User: The target is human Protein Hikeshi (HIKESHI): MFGCLVAGRLVQTAAQQVAEDKFVFDLPDYESINHVVVFMLGTIPFPEGMGGSVYFSYPDSNGMPVWQLLGFVTNGKPSAIFKISGLKSGEGSQHPFGAMNIVRTPSVAQIGISVELLDSMAQQTPVGNAAVSSVDSFTQFTQKMLDNFYNFASSFAVSQAQMTPSPSEMFIPANVVLKWYENFQRRLAQNPLFW

The starting minibinder is: SVEELAEEIRLALEYVQRIYERAKKLLEQGDVEKALRRLQLAYRWAKIALERAQELGLTELIEEAQELIQQIEELMEKIRESQ

Co-folded model of the target and the binder:
Amino acid sequence: MFGCLVAGRLVQTAAQQVAEDKFVFDLPDYESINHVVVFMLGTIPFPEGMGGSVYFSYPDSNGMPVWQLLGFVTNGKPSAIFKISGLKSGEGSQHPFGAMNIVRTPSVAQIGISVELLDSMAQQTPVGNAAVSSVDSFTQFTQKMLDNFYNFASSFAVSQAQMTPSPSEMFIPANVVLKWYENFQRRLAQNPLFW
Amino acid sequence: SVEELAEEIRLALEYVQRIYERAKKLLEQGDVEKALRRLQLAYRWAKIALERAQELGLTELIEEAQELIQQIEELMEKIRESQ
Repeated sequence: MFGCLVAGRLVQTAAQQVAEDKFVFDLPDYESINHVVVFMLGTIPFPEGMGGSVYFSYPDSNGMPVWQLLGFVTNGKPSAIFKISGLKSGEGSQHPFGAMNIVRTPSVAQIGISVELLDSMAQQTPVGNAAVSSVDSFTQFTQKMLDNFYNFASSFAVSQAQMTPSPSEMFIPANVVLKWYENFQRRLAQNPLFW
Repeated sequence: SVEELAEEIRLALEYVQRIYERAKKLLEQGDVEKALRRLQLAYRWAKIALERAQELGLTELIEEAQELIQQIEELMEKIRESQ
């Protein structure tokens, strides 16, 4: 159903169900996070006439959760990028997540998804700094994600002298990953929407 | 992969099961309107999960979705009979 992605981190695909129609992803070390992507995995959509209101929650100076409406995901817009770097001292929004945020360390924020009727969502106003409508911002986030993939994959590169290959094993030369990475970056720079 | 799609369907059915159990508790508390809203949500998602499982030929998930749909339908019918 839902996915949550932060640049430099593994994608989260198993949201914690905190109520029948409410789902959360934990964001440890949230102060280092500038952007988050919330998306539908694609197999199980929202029911007809419904969508998801997306919230960001962080602990205030007293350790109490502050919830802010970031925006929406729908079957017509199944992914969105949200800027959270400016929200860590913002004012709270009206929200449906009551006391469902049970146990949380002070350094952990949450992304909340509330499954709601589209008509109800249309009456909600996201915080003004959260939505990322610029293709340049999405391209920068994608770039950071690709940097992470390259660094991860290249950490498994071995020299020929270090290899002890099994006859059934396949190897990818480290330069193939670099070439893919450079090509993908170039294509994004030419057309940020080629993806 | 089919395995990744099957895992997403299985997770959705787990969510539906928890919605169903919550609806039963709400009925025990006499909160019929809230229970019915939960059952309608659970029903819609269970039907979608069934369609996806059928498209992929995932027999075990088809059976799980059908059983859950039947349980939801039975509970909704009990509510209608009591009105």

All structures and binding effects here are predictions, and none of these binders has been made or tested.

Round 1 is R44→M, in the binder's second helix. What happens?

Reply: Binder R44 rests against target P47. With methionine, the modelled interaction gets stronger, and this becomes the current lead. M44 keeps that contact, and its flexible, nonpolar chain plausibly suits the proline ring.

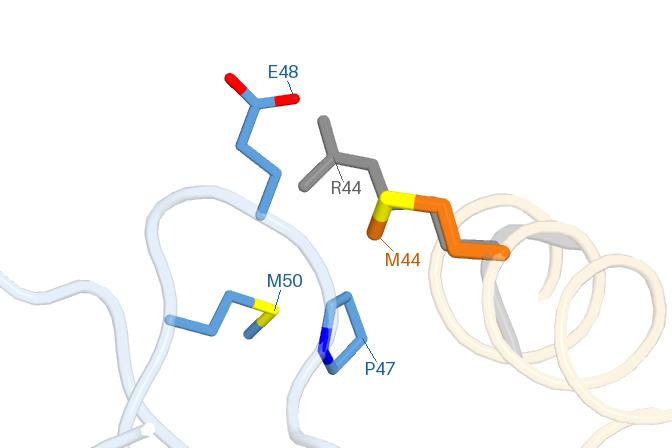
R44→M near target P47, E48 and M50, with the old side chain gray, the new one orange and target residues blue. Dashes in these pictures mark polar contacts in a single prediction; the text counts only contacts that most of the models share.

User: Round 2 combines R38→Y and I48→F, both in helix 2. How do they fare?

Reply: R38 forms a salt bridge with target E20, and I48 sits against target I44 and P45. The pair underperforms badly in silico and is dropped. No reliable pose emerges, so lost charge pairing and crowding by the rings are only possible explanations.

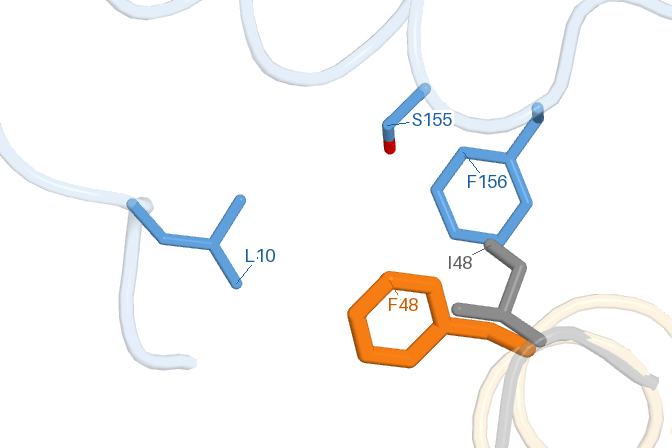
I48→F, with the old binder laid onto the new pose, near target L10, S155 and F156.

User: What about E14→Y in helix 1, with M44→K, in round 3?

Reply: E14 grazes target Q17, while M44 touches target P47. This design is more likely to bind, by the model, and becomes the current lead. K44 stays on P47, and Y14 makes no lasting contact. Binder R18 gains a hydrogen bond to the target Q17 backbone, and binder L41 reaches target E20. The benefit may be indirect, and neither mutation can take sole credit.

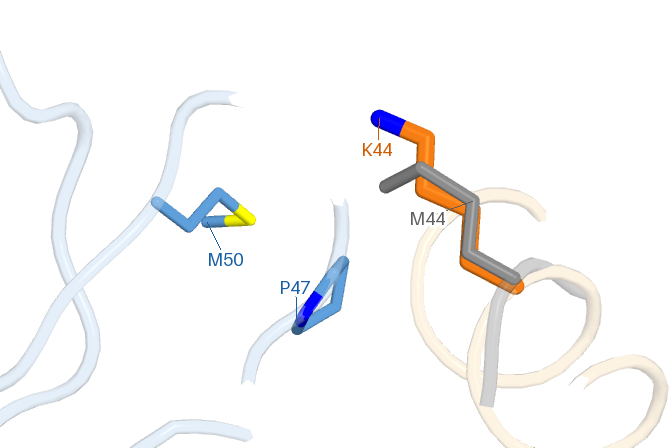
M44→K beside target P47 and M50.

User: Round 2's helix is left alone in round 4, which pairs Y14→E with R22→Y. What follows?

Reply: Neither old residue touches the target consistently. The modelled interaction gets weaker, so the current lead stays. Y22 meets target E20 and E14 brushes target Q17, but binder R18 loses its backbone bond and binder L41 leaves target E20 and D21. Those losses may outweigh the new contact.

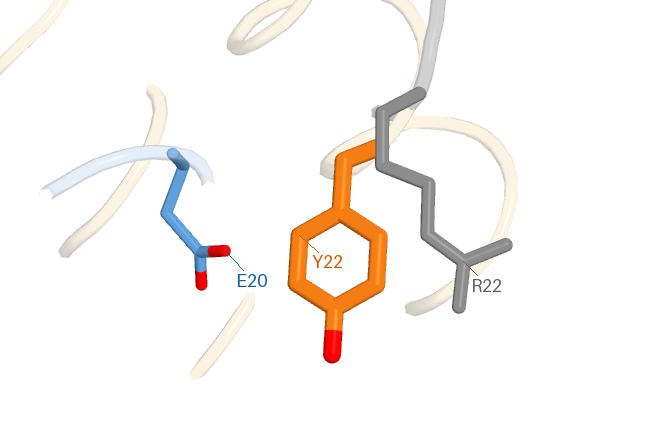
R22→Y beside target E20.

User: And round 5, Y14→E with E51→Y in helix 2?

Reply: Neither Y14 nor E51 has a regular target partner. The pair is predicted to destabilize the complex greatly and is discarded. Y51 stays off the target, and E14 skims target Q17. Binder R22 gains a salt bridge to target E20, but binder E8 loses its packing against target M1 and I44, and R18's bond disappears, suggesting an indirect disturbance of helix 1.

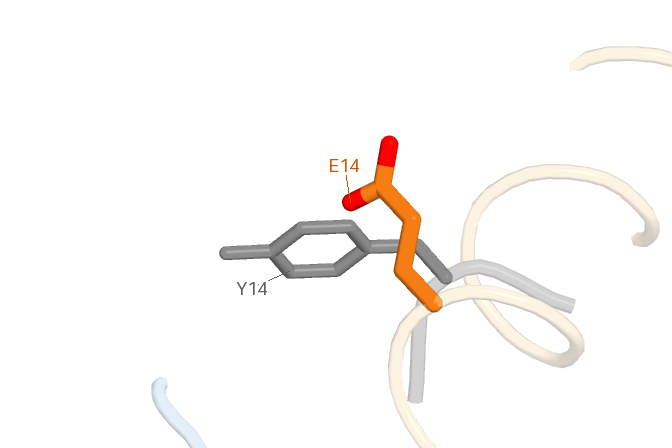
Y14→E, with no target residue close enough to draw.

User: Round 6 brings L5→Q, A12→W and Y15→Q in helix 1, plus A49→K in helix 2. What is predicted?

Reply: L5 and A49 lightly touch target T43 and I44, respectively. A12 nestles against target M1 and I44. Y15 lies against target M1, Q17 and F23 and hydrogen-bonds to the target A15 backbone. The variant is far less likely to bind, by the model, and is set aside. Its placement is uncertain. Added bulk or the lost ring could disrupt the nonpolar contacts, but the mutations cannot be separated.

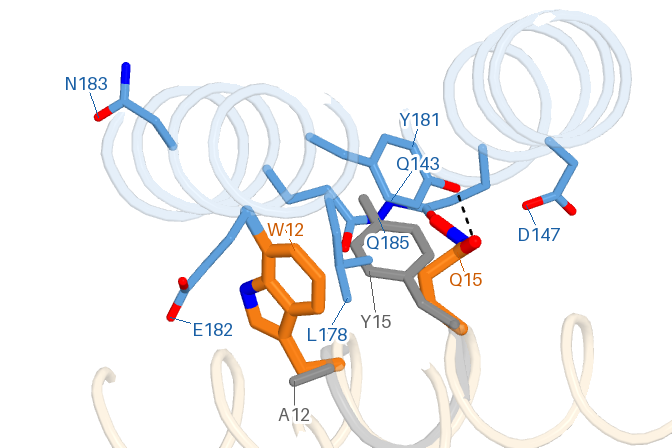
Y15→Q and A12→W, with the old binder laid onto the new pose, near target residues including Q143, D147, L178 and Y181.

User: What does Y14→E do alone, in round 7?

Reply: Y14 has no stable target contact. Glutamate underperforms in silico, so tyrosine stays. E14 hardly reaches target Q17. Binder R22 gains a salt bridge to target E20, while binder R38 and L41 lose packing there and R18 loses its backbone bond. In this design, tyrosine seems to help through other residues.

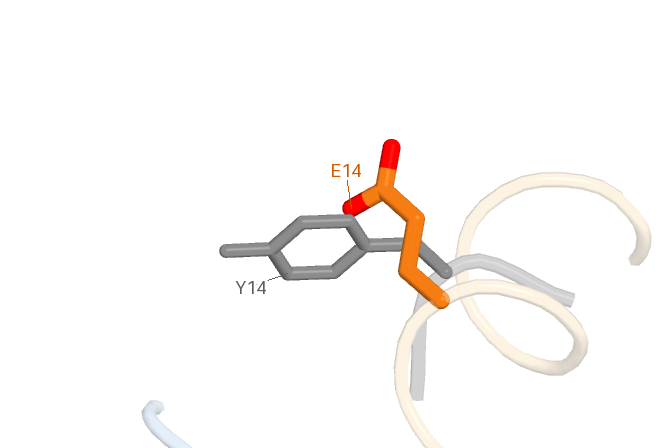
Y14→E, with no target residue within drawing range.

User: Round 8 makes L11→R, Y14→E, R38→A and K44→I. How does that compare?

Reply: L11, in helix 1, contacts target A14, and Y14 has no steady partner. R38 pairs with target E20, and K44 lies on target P47. Together the mutations are predicted to stabilize the complex, and all carry forward. R11 keeps the A14 contact and hydrogen-bonds to the target T13 backbone, while binder A38 and I44 still touch E20 and P47. E14 stays off the target. The new bond may help offset the loss of R38's salt bridge and R18's bond, though nothing isolates it.

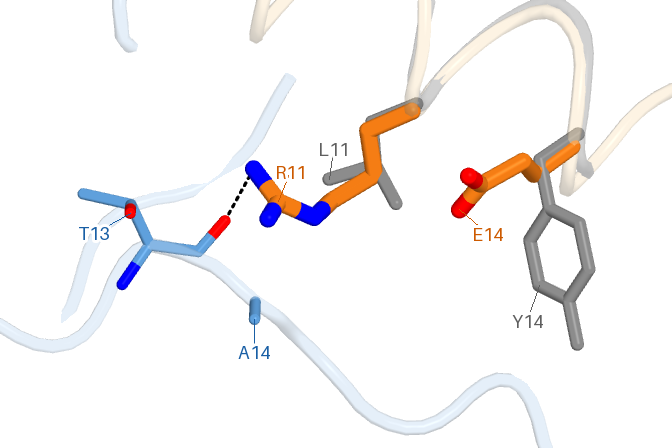
L11→R and Y14→E with target T13 and A14.

User: Round 9 applies A12→G and I44→K to the binder. What results?

Reply: A12 fits against target M1 and I44, while the binder's own I44 touches target P47. The variant outperforms in silico and becomes the current lead. K44 retains P47 and binder R18 settles against target Q17, but G12 scarcely reaches its partners, and binder E8 and L41 lose some packing. The contacts do not explain the gain.

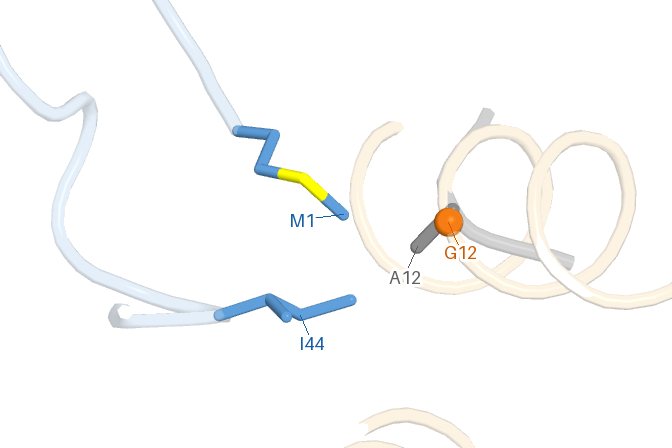
A12→G beside target M1 and I44.

User: How about G12→A with Y15→W in round 10?

Reply: G12 only brushes target M1 and I44. Y15 contacts target M1, Q17 and F23 and bonds to the target A15 backbone. The modelled interaction gets much weaker, and neither mutation is kept. A12 meets target I44, and W15 keeps tyrosine's packing partners without its hydrogen bond. Binder W45 loses target F23 and its bond to the target P45 backbone, so the larger ring may be displacing it.

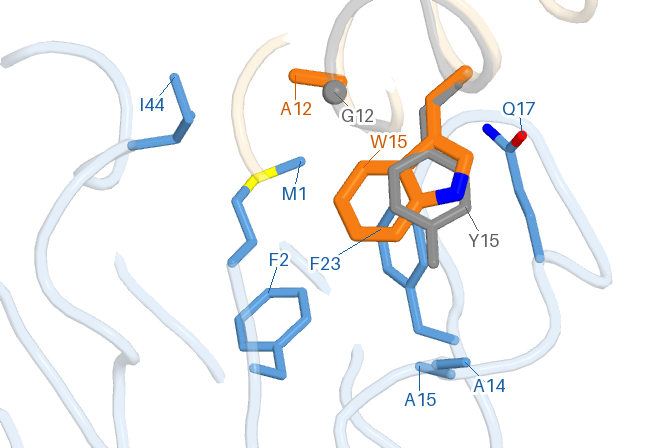
Y15→W and G12→A among target residues including M1, A15, Q17, F23 and I44.

User: And Y15→Q by itself, in round 11?

Reply: Y15 has the same packing and backbone bond. Glutamine makes the design far less likely to bind, by the model, so tyrosine remains. Q15 holds only target M1, and new hydrogen bonds from binder R18 and R22 to target Q17 do not compensate. A smaller, polar side chain probably covers this largely nonpolar patch poorly.

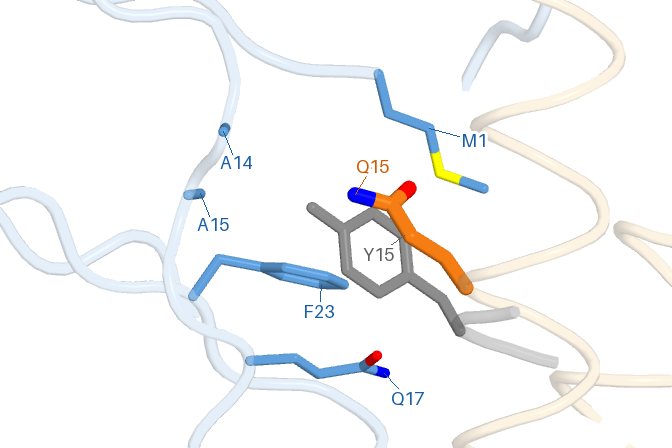
Y15→Q with target M1, A14, A15, Q17 and F23.

User: Round 12 tries G12→A with R22→H. What changes?

Reply: G12 is in faint contact with target M1 and I44, as R22 is with target E20. The pair slightly outperforms in silico and becomes the current lead. H22 remains marginal, but A12 and binder E8 both regain packing on target M1 and I44, and binder R52 also reaches that isoleucine. Alanine's methyl may fill a small gap, although its effect is not isolated.

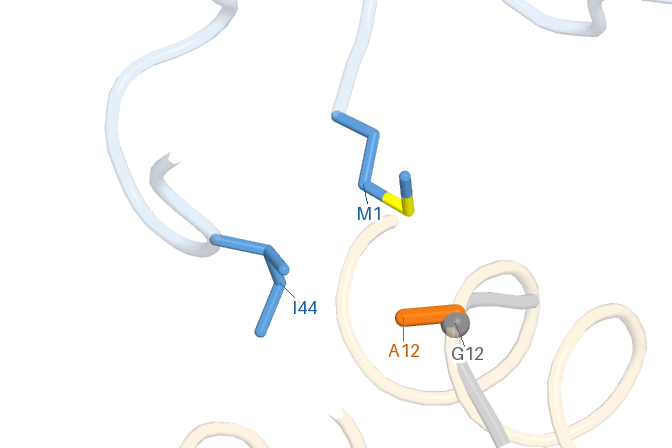
G12→A beside target M1 and I44.

User: What comes of round 13, I19→H and H22→R in helix 1?

Reply: I19 leans on target E20, which H22 just grazes. The mutations are predicted to destabilize the complex severely and are dropped. There is no dependable pose to interpret. Since earlier leads accommodate R22, losing the nonpolar I19 is the likelier cause.

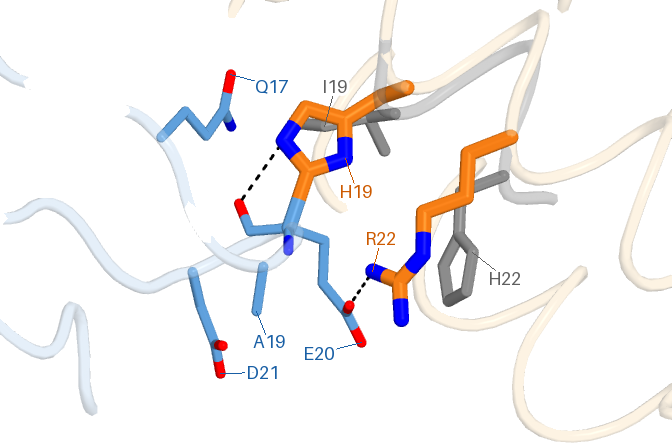
I19→H and H22→R near target Q17, A19, E20 and D21.

User: Round 14 pairs H22→R with R52→Q in helix 2. How does it do?

Reply: H22 skims target E20, while R52 lies against target T43 and I44 and hydrogen-bonds to the T43 backbone. The modelled interaction is essentially unchanged, and the current lead stays. R22 likewise only skims E20. Q52 keeps the packing without the bond, suggesting that this bond contributes little.

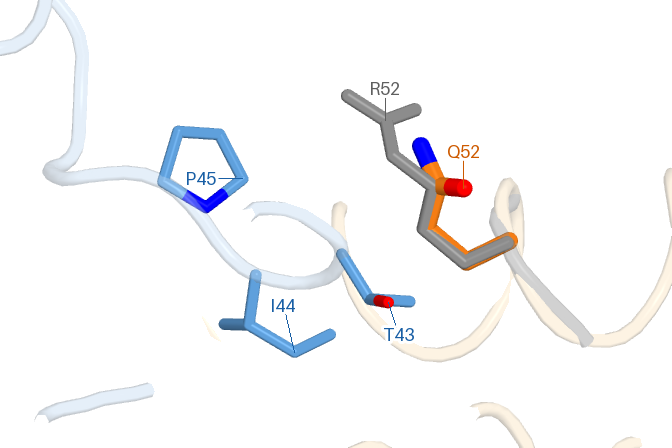
R52→Q beside target T43, I44 and P45.

User: What about E8→S, R11→D and A12→W, along helix 1, in round 15?

Reply: E8 hydrogen-bonds to the backbone of target M1, T43 and I44 and to the T43 side chain, and also contacts target L41. R11 engages target T13 and A14, and A12 sits against target M1 and I44. The trio underperforms heavily in silico and is discarded, with no trustworthy pose. Serine may be too short for E8's network, aspartate cannot donate R11's bond, and tryptophan may not fit, but their shares are unknown.

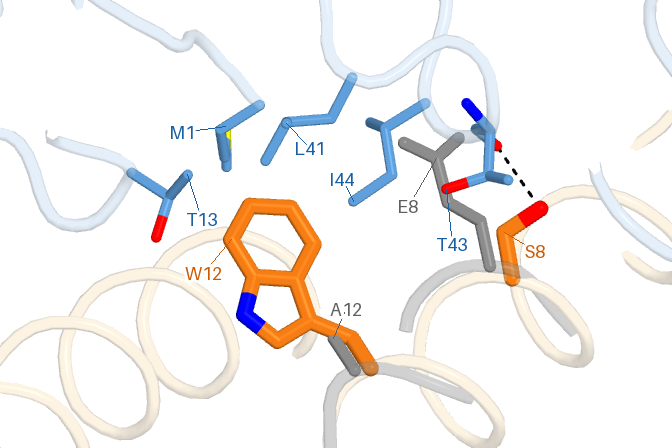
E8→S and A12→W, with the old binder laid onto the new pose, near target M1, T13, L41, T43 and I44.

User: Round 16 is Y15→M. What does the model give?

Reply: Y15 spans target M1, Q17 and F23 and bonds to the target A15 backbone. The modelled interaction gets far weaker, so the current lead stands. M15 touches the same packing partners but lacks the bond. Binder E8 also loses some packing, and binder R11 its bond to target T13. Nonpolar contact alone appears insufficient here.

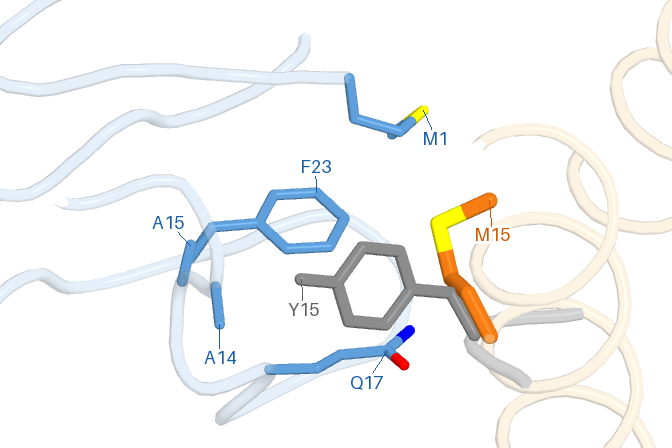
Y15→M with target M1, A14, A15, Q17 and F23.

User: Round 17 makes E4→Y, H22→R and L26→R in helix 1. What happens?

Reply: E4 and L26 have no persistent target contacts, and H22 hardly meets target E20. This design is more likely to bind, by the model, and becomes the current lead. R22 hydrogen-bonds to the target V18 backbone and lies against target A19 and E20, R26 forms a salt bridge with E20, and Y4 finds no steady partner. The arginines may jointly secure this acidic loop, though no mutation is isolated.

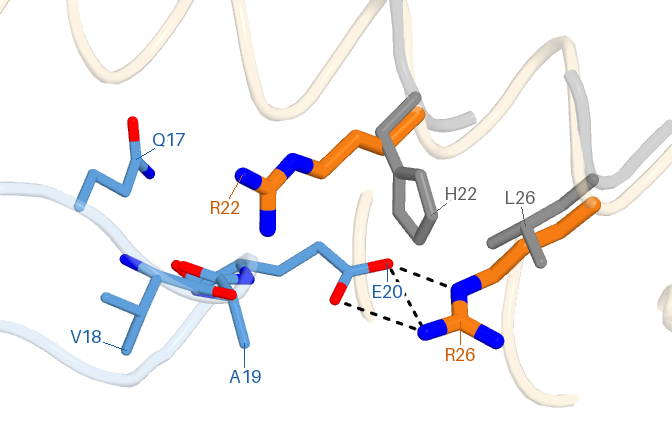
H22→R and L26→R near target Q17, V18, A19 and E20.

User: Which design is best overall, and what does this target want?

Reply: The best is the round 17 design: SVEYLAEEIRRALEYVQRIYERAKKRLEQGDVEKALRALQLAYKWAKIALERAQELGLTELIEEAQELIQQIEELMEKIRESQ

It carries E4→Y, L11→R, L26→R, R38→A and R44→K, and far outperforms the start in silico, with a confidently predicted interface.

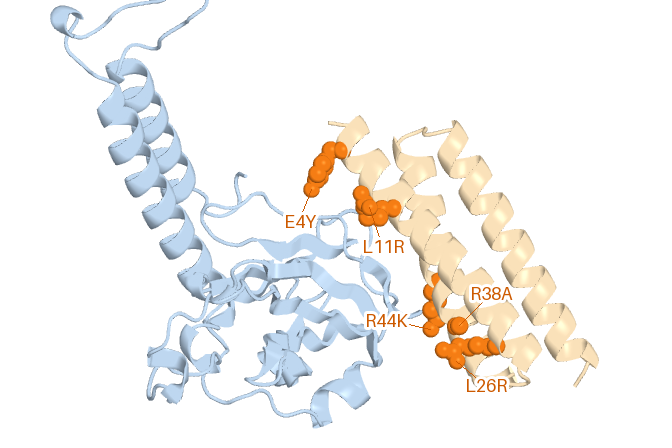
The whole final complex, with the target pale blue, the binder pale orange and side chains that differ from the start as orange spheres.

Most clearly, the predictions favor tyrosine at binder position 15, packing against target M1, Q17 and F23 while bonding to the target A15 backbone. They also favor a small residue at 12, alanine or glycine. Binder E8's hydrogen bonds and W45's packing against target M1, F23, P47 and V115 look central, as does the nonpolar contact of binder I19 and I48, though none is varied alone.

At the edges, the favored binder has R11 beside target A14, R22 and R26 at the target's E20 loop, and a long side chain such as lysine at 44 against target P47. Position 52 appears to accept arginine or glutamine.

The predictions argue against tryptophan, glutamine or methionine at binder position 15. Less certainly, because they come with other mutations, they also disfavor serine at 8, aspartate at 11, tryptophan at 12, histidine at 19 and aromatic rings at 38, 48 or 51.